# A minibinder at the surface of bacterial thioredoxin

## The starting design and how it sits

The starting design is a 69-residue minibinder that lays one of its strands along bacterial thioredoxin, a small redox protein.

Target sequence: MAKVIDQSEFGNLVLKSEGVVLVDFFAIWCGPCKALAPILEEVSSEVKETASVYKVDIDQSQALAQEYRVMSVPTLKIFKNGEVVETIVGLQSKGVLLDKLNYYAG

Starting binder sequence: GPEFRVEIEEDGDFIYIYVYRIDEDGDEEEIQRFVMDREDYPMTLVLLAPEGYVIDLDVENKTMRVRRR

Backbone model:
């Protein structure tokens, strides 16, 4: 399950993680973000042993969105050992996301 | 209100999306650029623009709509 997290949770769940973390920066008014949500639930379930999936609401966590220069929604960022290793823009297929997460986890 | 233009280029293995703001004199300013691999080709996304505007972008059909969020 892809948990929505805020600024106070981001440090421990994403930055201090020793593994691979996918973060979906989204907005509630964003149609493509709504279409991505069920895809992320499937991805989260399929990678649960090797990666974590979180979501950040850019309106509720504006400082975080600014820090990571989020200029579109959805924007997905893959973190490894607390650092961004890839930024993926827009609605993406499950296959693309699985391939990328498995690549960084390996 | 402000006017925007989006340009989508496909070049080899890459997709480029350029966002321009057009001022009242007709001068264009690039305000955002996205570069991605073709295999990561987004179907749709919403671009964040200045002054509370957003741009709904359908990359596959190369259509855009400017609106306030």
């Amino acid at each position: 399950m892809a948990k929505v997290i805020d600024q106070s949770e981001f440090g421990n769940l994403v930055l201090k993680s020793e593994g691979v973390v996918l973060v979906d920066f989204f907005a509630i008014w964003c149609g493509p973000c709504k279409a991505l949500a069920p895809i992320l639930e499937e991805v989260s379930s399929e990678v649960k042993e090797t990666a974590s999936v979180y979501k950040v609401d850019i309106d509720q966590s504006q400082a975080l969105a600014q820090e990571y220069r989020v200029m579109s929604v959805p924007t997905l960022k893959i973190f490894k050992n607390g650092e961004v290793v890839e930024t993926i823009v827009g609605l993406q297929s499950k296959g693309v996301l699985l391939d990328k997460l498995n690549y960084y986890a390996g | 209100g402000p006017e925007f233009r989006v340009e989508i280029e496909e070049d080899g293995d890459f997709i480029y999306i350029y966002v321009y703001r057009i001022d009242e004199d007709g001068d264009e300013e690039e305000i955002q650029r996205f570069v991605m691999d073709r295999e990561d080709y987004p179907m749709t996304l919403v671009l964040l623009a200045p002054e509370g505007y957003v741009i709904d972008l359908d990359v596959e059909n190369k259509t855009m709509r400017v609106r306030r969020r």

Every structure here, and every verdict on binding, comes from a computed prediction of the interface rather than a measurement.

On the binder's fourth strand, Thr44, Val46 and Leu48 form backbone hydrogen bonds with target Leu91, Val73 and Met71, respectively. They also cover a largely nonpolar patch that includes target Trp29, Cys30, Pro32 and Ile58. From the third strand, Gln32 rests against target Met71, while Phe34 spans target Met71, Ser72 and Val89. Binder Val54 and Arg69 lean on target Trp29, and salt bridges join binder Asp40 to target Lys100 and binder Arg69 to target Asp59.

Each candidate adds a binder mutation to the baseline, the best design so far, and is compared with it.

## The fourth strand and its neighbour

Q: How does M43S, which shortens a side chain early in the fourth strand, compare with the start?

A: It ranks better and becomes the baseline. Met43 only grazes target Leu91, and Ser43 has no lasting contact, although binder Leu48 now reaches target Ser72. A long, greasy side chain that buries so little may be dispensable.

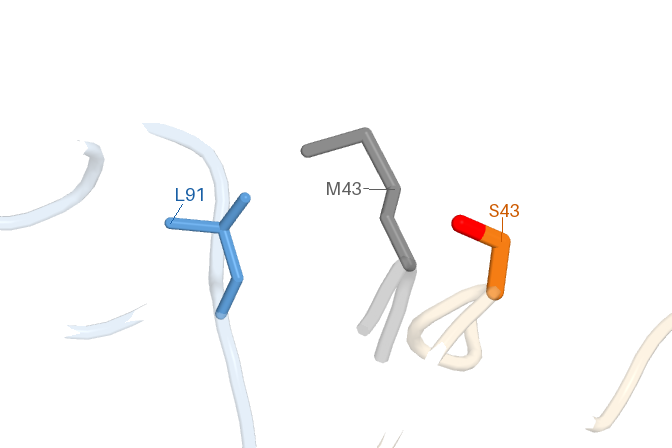
M43S beside target Leu91, with the old side chain in gray, the new one in orange and target residues in blue. In every panel, a dashed line is a polar contact in that particular model; the description keeps to bonds found in a majority of the models.

Q: What happens when L47P puts proline into the same strand?

A: The candidate ranks worse. Both residues just brush target Met71 and Ser72. Proline lacks a backbone NH and fits strands poorly, which may outweigh the contacts gained by binder Thr44 with target Pro32 and Leu91, and by binder Arg67 with target Trp29.

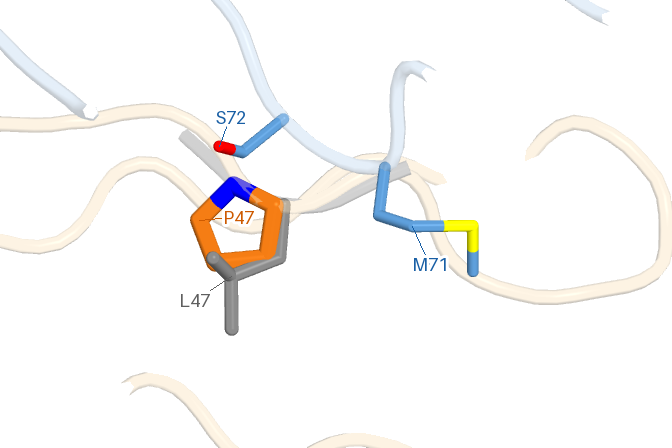
L47P next to target Met71 and Ser72.

Q: Where does L45D, an acidic mutation in mid-strand, place the design?

A: It ranks worse than the baseline. Leu45 lightly touches target Val89 and Gly90, while Asp45 skims target Ser72, Val73 and Val89. None of these offers a positive partner, so the carboxylate probably loses some water without compensation.

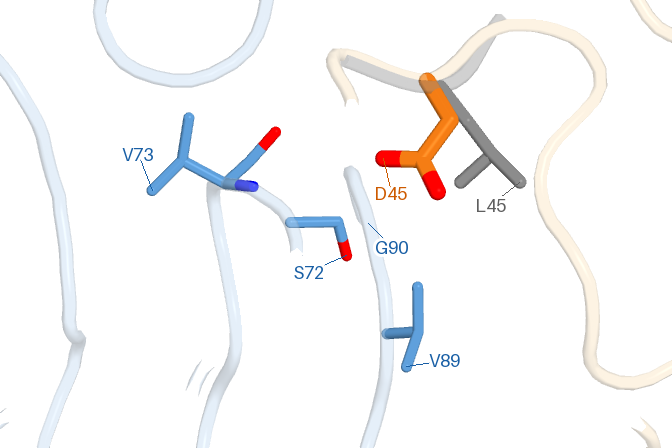
L45D among target Ser72, Val73, Val89 and Gly90.

Q: L48S brings a small polar residue further along the strand. How does it fare?

A: Far worse. In the baseline, Leu48 nestles among target Trp29, Ile58, Val70, Met71 and Ser72 and bonds to the backbone of Met71. With serine, the binder cannot be placed reliably, suggesting that this hydrophobic site needs filling.

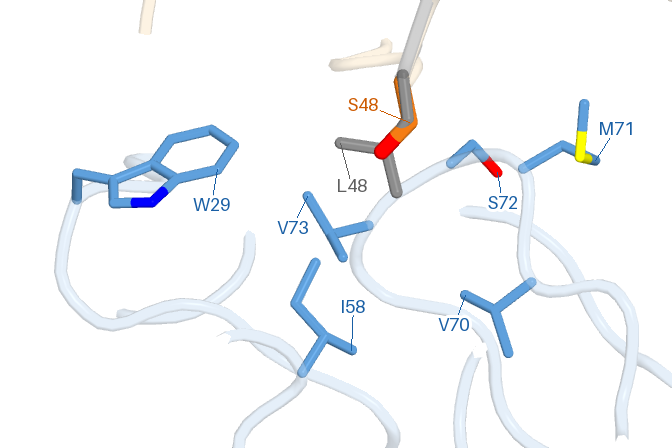
L48S, laid onto the earlier design's pose, with target Trp29, Ile58 and Val70 through Val73.

Q: What does Q32H do on the third strand?

A: The ranking stays about the same, so Gln32 remains. Histidine lies against target Met71 as glutamine does, apparently serving equally well. Binder Leu48 loses touch with target Ser72 at no evident cost.

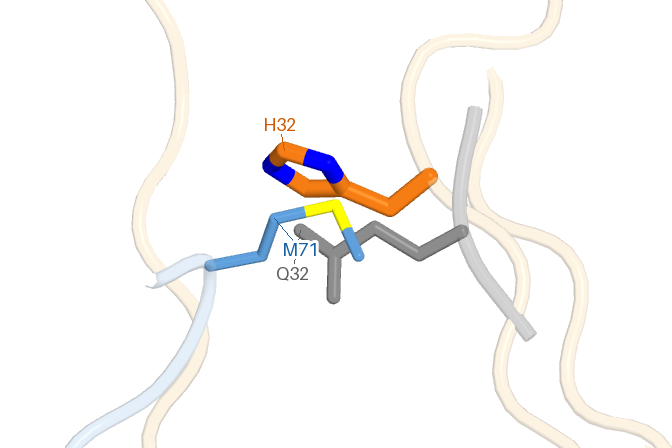
Q32H beside target Met71.

Q: How does a positive charge on the fourth strand, L45R, compare?

A: This candidate ranks far worse. The light contacts of Leu45 with target Val89 and Gly90 give way to a complex too uncertain to interpret. Together with the aspartate result, this suggests that the position tolerates either charge poorly.

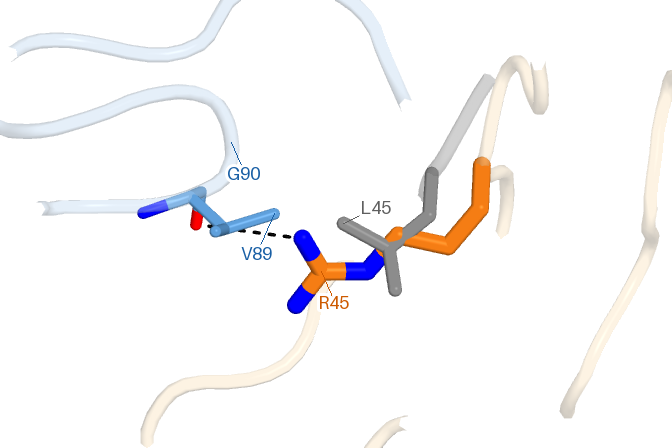
L45R near target Val89 and Gly90.

Q: What follows from L47I, which exchanges leucine for its isomer?

A: The design ranks better, and L47I joins M43S in the baseline. Contact with target Met71 and Ser72 stays marginal, so it does not explain the gain. Isoleucine branches at its beta carbon and favors extended backbones, and strand preference would fit the order of isoleucine, then leucine, then proline.

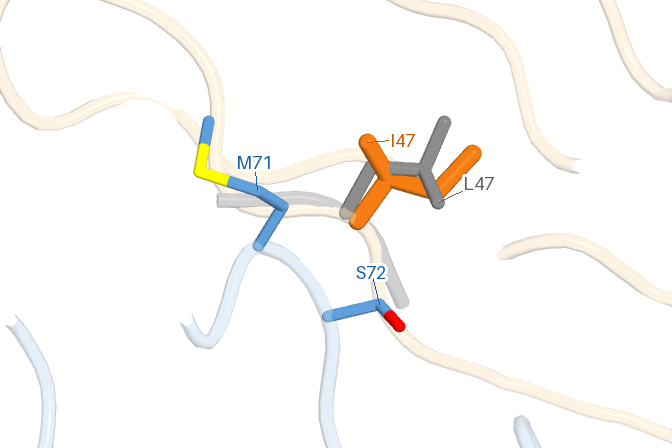
L47I alongside target Met71 and Ser72.

## Around target Val89 and Gly90

Q: M36Q makes a third-strand side chain more polar. Where does it rank?

A: About level with the baseline, which keeps Met36. Methionine rests on target Val89. Glutamine preserves that contact, adds target Ile88 and hydrogen-bonds to the Val89 backbone. The new bond may only repay the cost of taking an amide out of water.

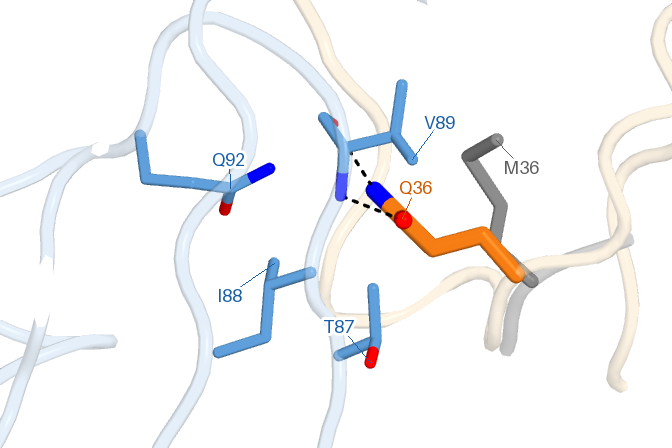
M36Q with target Thr87, Ile88, Val89 and Gln92.

Q: What is the effect of F34A, which trims a third-strand ring to a methyl group?

A: It ranks far worse. Phe34 covers target Met71, Ser72 and Val89, whereas alanine makes no consistent contact. Binder Gln32 gains a hydrogen bond to the backbone of target Met71, but that seems a poor substitute for the ring's broad nonpolar surface.

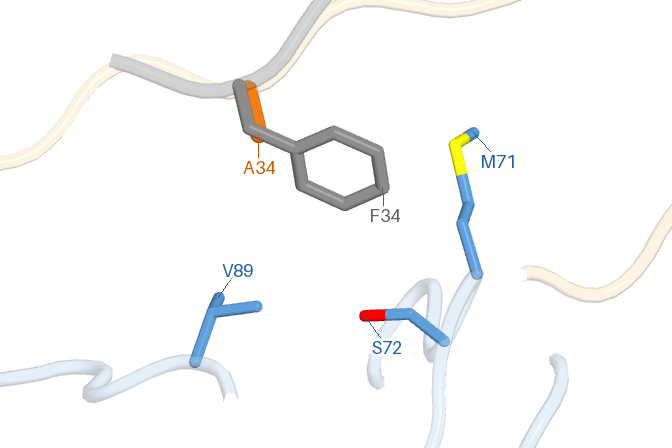
F34A facing target Met71, Ser72 and Val89.

Q: How does P42D fare in the loop leading into the fourth strand?

A: It ranks worse. Pro42 sits against target Gly90, and aspartate finds no stable partner, although binder Asp40 adds a hydrogen bond to target Gln92. Proline may contribute both a compact contact surface and a restraint on the loop.

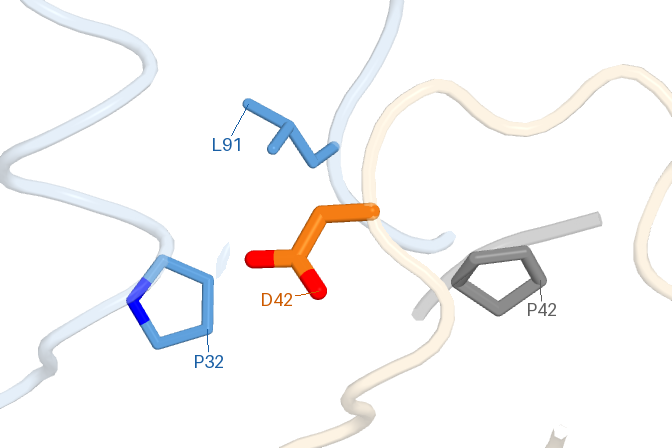
P42D, with the old binder laid onto the new pose, near target Pro32 and Leu91.

## The fourth strand, from target Leu91 to Met71

Q: T44S removes a single methyl group. What happens to the ranking?

A: It improves, and T44S is carried forward with M43S and L47I. Ser44 still meets target Pro32 and makes a backbone hydrogen bond with target Leu91 that Thr44 lacks in the preceding baseline. Binder Val46 loses its packing against target Val73. The smaller side chain may let the strand settle more comfortably.

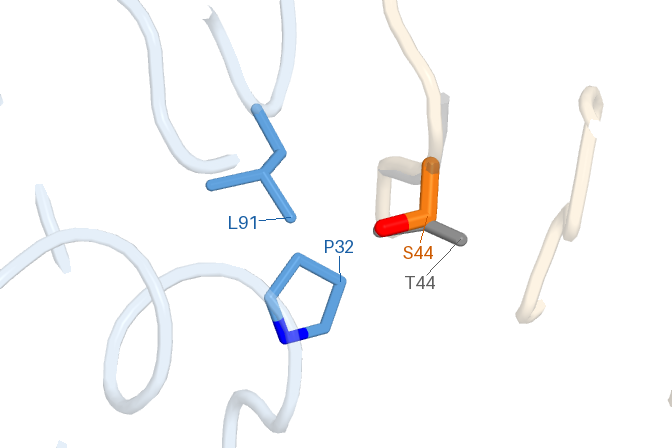
T44S beside target Pro32 and Leu91.

Q: On this baseline, what comes of restoring leucine with I47L?

A: The candidate ranks far worse. Either isomer only skims target Met71 and Ser72, and binder Val46 and Leu48 even gain contacts with target Val73 and Ser72, respectively. The contacts leave the drop unexplained, though its direction again fits isoleucine's strand preference.

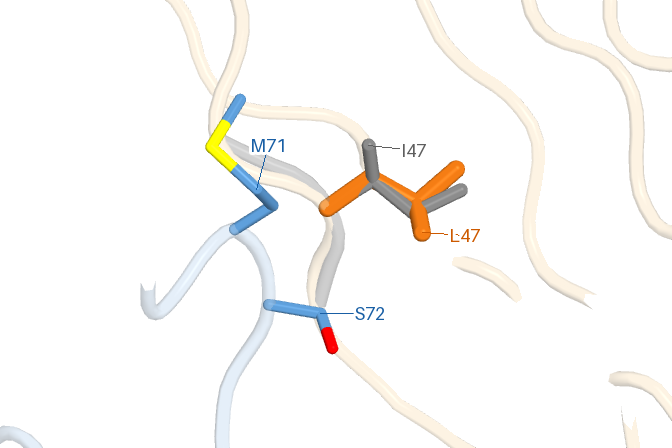
I47L near target Met71 and Ser72.

## Across both strands and their connecting loop

Q: How does M36Q compare now that binder Ser44 is present?

A: Again it ranks about the same and is not kept. Glutamine retains methionine's contact with target Val89, bonds to that residue's backbone and reaches target Ile88. Extra contacts need not mean stronger predicted binding.

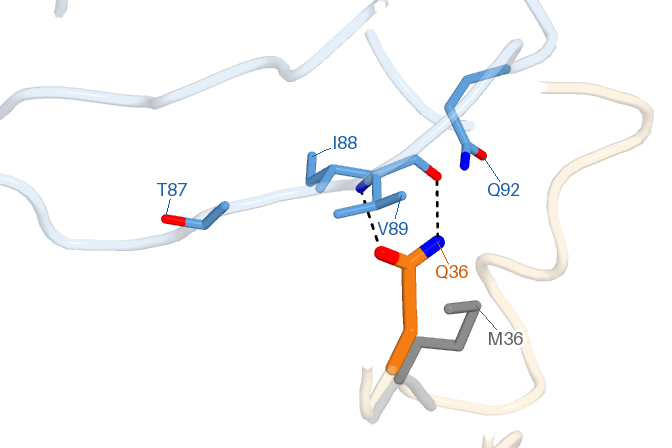
M36Q alongside target Thr87, Ile88, Val89 and Gln92.

Q: F34I replaces the aromatic ring with a branched aliphatic group. How does it rank?

A: Worse than the baseline. Isoleucine keeps target Val89 but loses target Met71 and Ser72, and binder Asp37 comes close to the similarly charged target Glu86. With the alanine result, this suggests that the position needs reach and breadth as well as hydrophobicity.

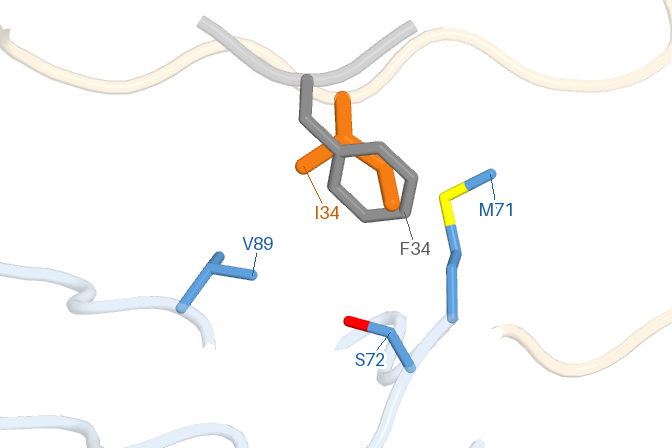
F34I with target Met71, Ser72 and Val89.

Q: What does S44N, a change from hydroxyl to amide on the fourth strand, produce?

A: A design that ranks far worse. Asparagine retains the contact with target Pro32 and the backbone bond to target Leu91, and binder Val46 regains its packing with target Val73, so no lost contact accounts for it. Limited room is plausible, since serine outranks both larger residues.

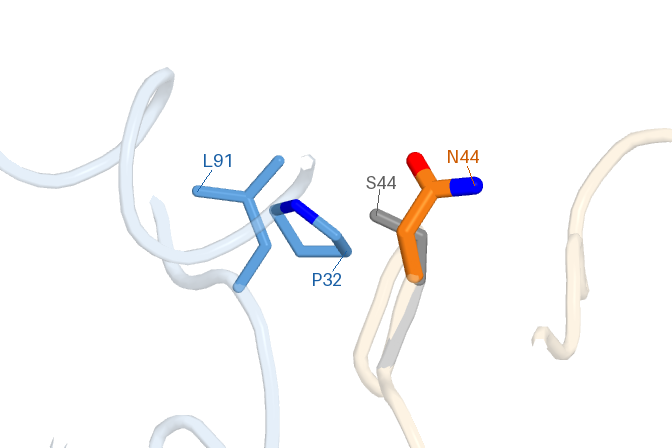
S44N next to target Pro32 and Leu91.

Q: How does L48D, which puts a carboxylate on that strand, turn out?

A: It ranks far worse. Leu48 lies against target Trp29, Ile58 and Met71, but the aspartate candidate has no dependable predicted arrangement. Burying a charge among those nonpolar side chains would probably be costly.

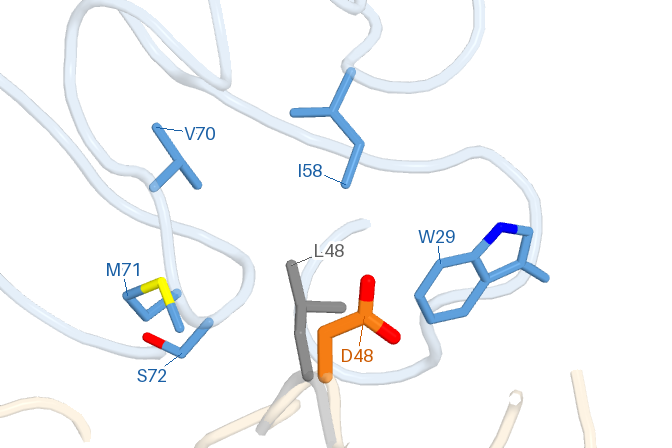
L48D, laid onto the earlier design's pose, among target Trp29, Ile58, Val70, Met71 and Ser72.

Q: Q32I makes a third-strand position hydrophobic. What is the result?

A: The ranking hardly moves, and the baseline stands. Isoleucine takes over glutamine's contact with target Met71, while binder Leu48 picks up target Ser72. Glutamine, histidine and isoleucine perform alike, so this position appears permissive.

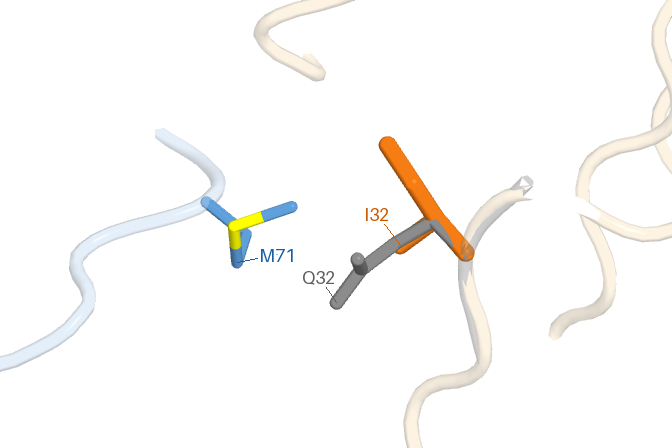
Q32I against target Met71.

Q: Where does P42S, a small neutral replacement in the loop, leave the design?

A: It ranks worse. Pro42 contacts target Val89 and Gly90. Serine meets target Gly90 and Leu91 and hydrogen-bonds to the latter's backbone, while binder Asp40 moves away from target Glu86 and touches target Val96. However, binder Ser43 loses its backbone bond with target Leu91, and binder Ser44 leaves target Pro32. As with aspartate, giving up proline's rigidity may unsettle the entry to the strand.

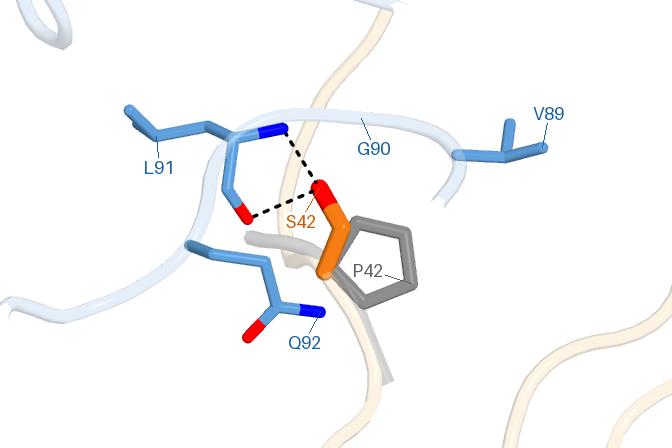
P42S near target Val89, Gly90, Leu91 and Gln92.

Q: What about L48N, with an uncharged side chain close to leucine in shape?

A: Asparagine ranks far worse. The backbone hydrogen bond with target Met71 survives, but the packing against target Trp29, Ile58 and Met71 disappears. Serine, aspartate and asparagine all point to a need for nonpolar bulk here.

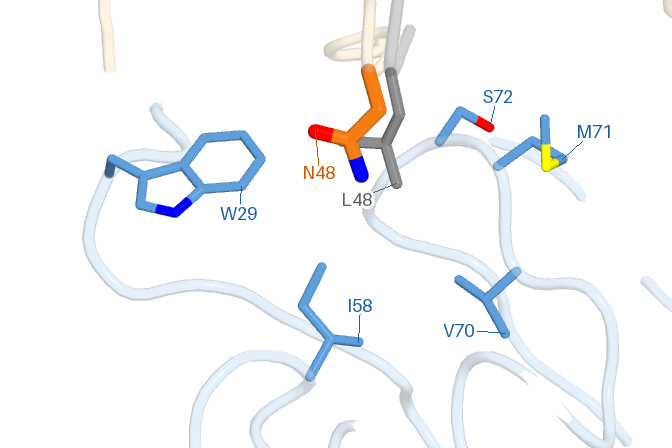
L48N with target Trp29, Ile58, Val70, Met71 and Ser72.

## The whole interface

The best design is M43S+L47I+T44S. It ranks far better than the start, and its interface is predicted with confidence.

Final binder sequence: GPEFRVEIEEDGDFIYIYVYRIDEDGDEEEIQRFVMDREDYPSSLVILAPEGYVIDLDVENKTMRVRRR

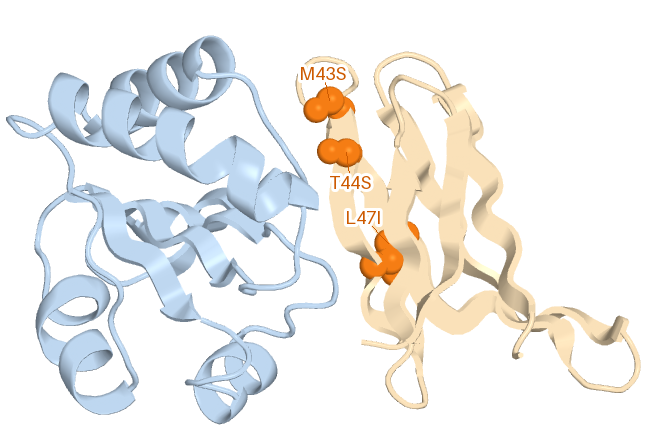
The whole final complex, with the target in pale blue, the binder in pale orange and side chains that differ from the start as orange spheres.

The predictions favor a binder strand that pairs with thioredoxin's backbone: Ser43 and Ser44 with target Leu91, Val46 with target Val73, and Leu48 with target Met71. Hydrophobic packing accompanies this pairing, above all from leucine at binder position 48 against target Trp29, Ile58 and Met71, and phenylalanine at 34 across target Met71, Ser72 and Val89. Binder Val46, Val54, Arg67 and Arg69 also gather around target Trp29, and binder Asp40 pairs with target Lys100, though no mutation tests their importance.

Elsewhere on the binder, the predictions prefer proline at 42, small serines at 43 and 44, leucine over a charged residue at 45, and isoleucine at 47, even though that residue scarcely meets the target. Positions 32 and 36 accept the alternatives tried. The changes to avoid are polar residues at 48, smaller side chains at 34, charge at 45, asparagine at 44, leucine or proline at 47, and aspartate or serine at 42.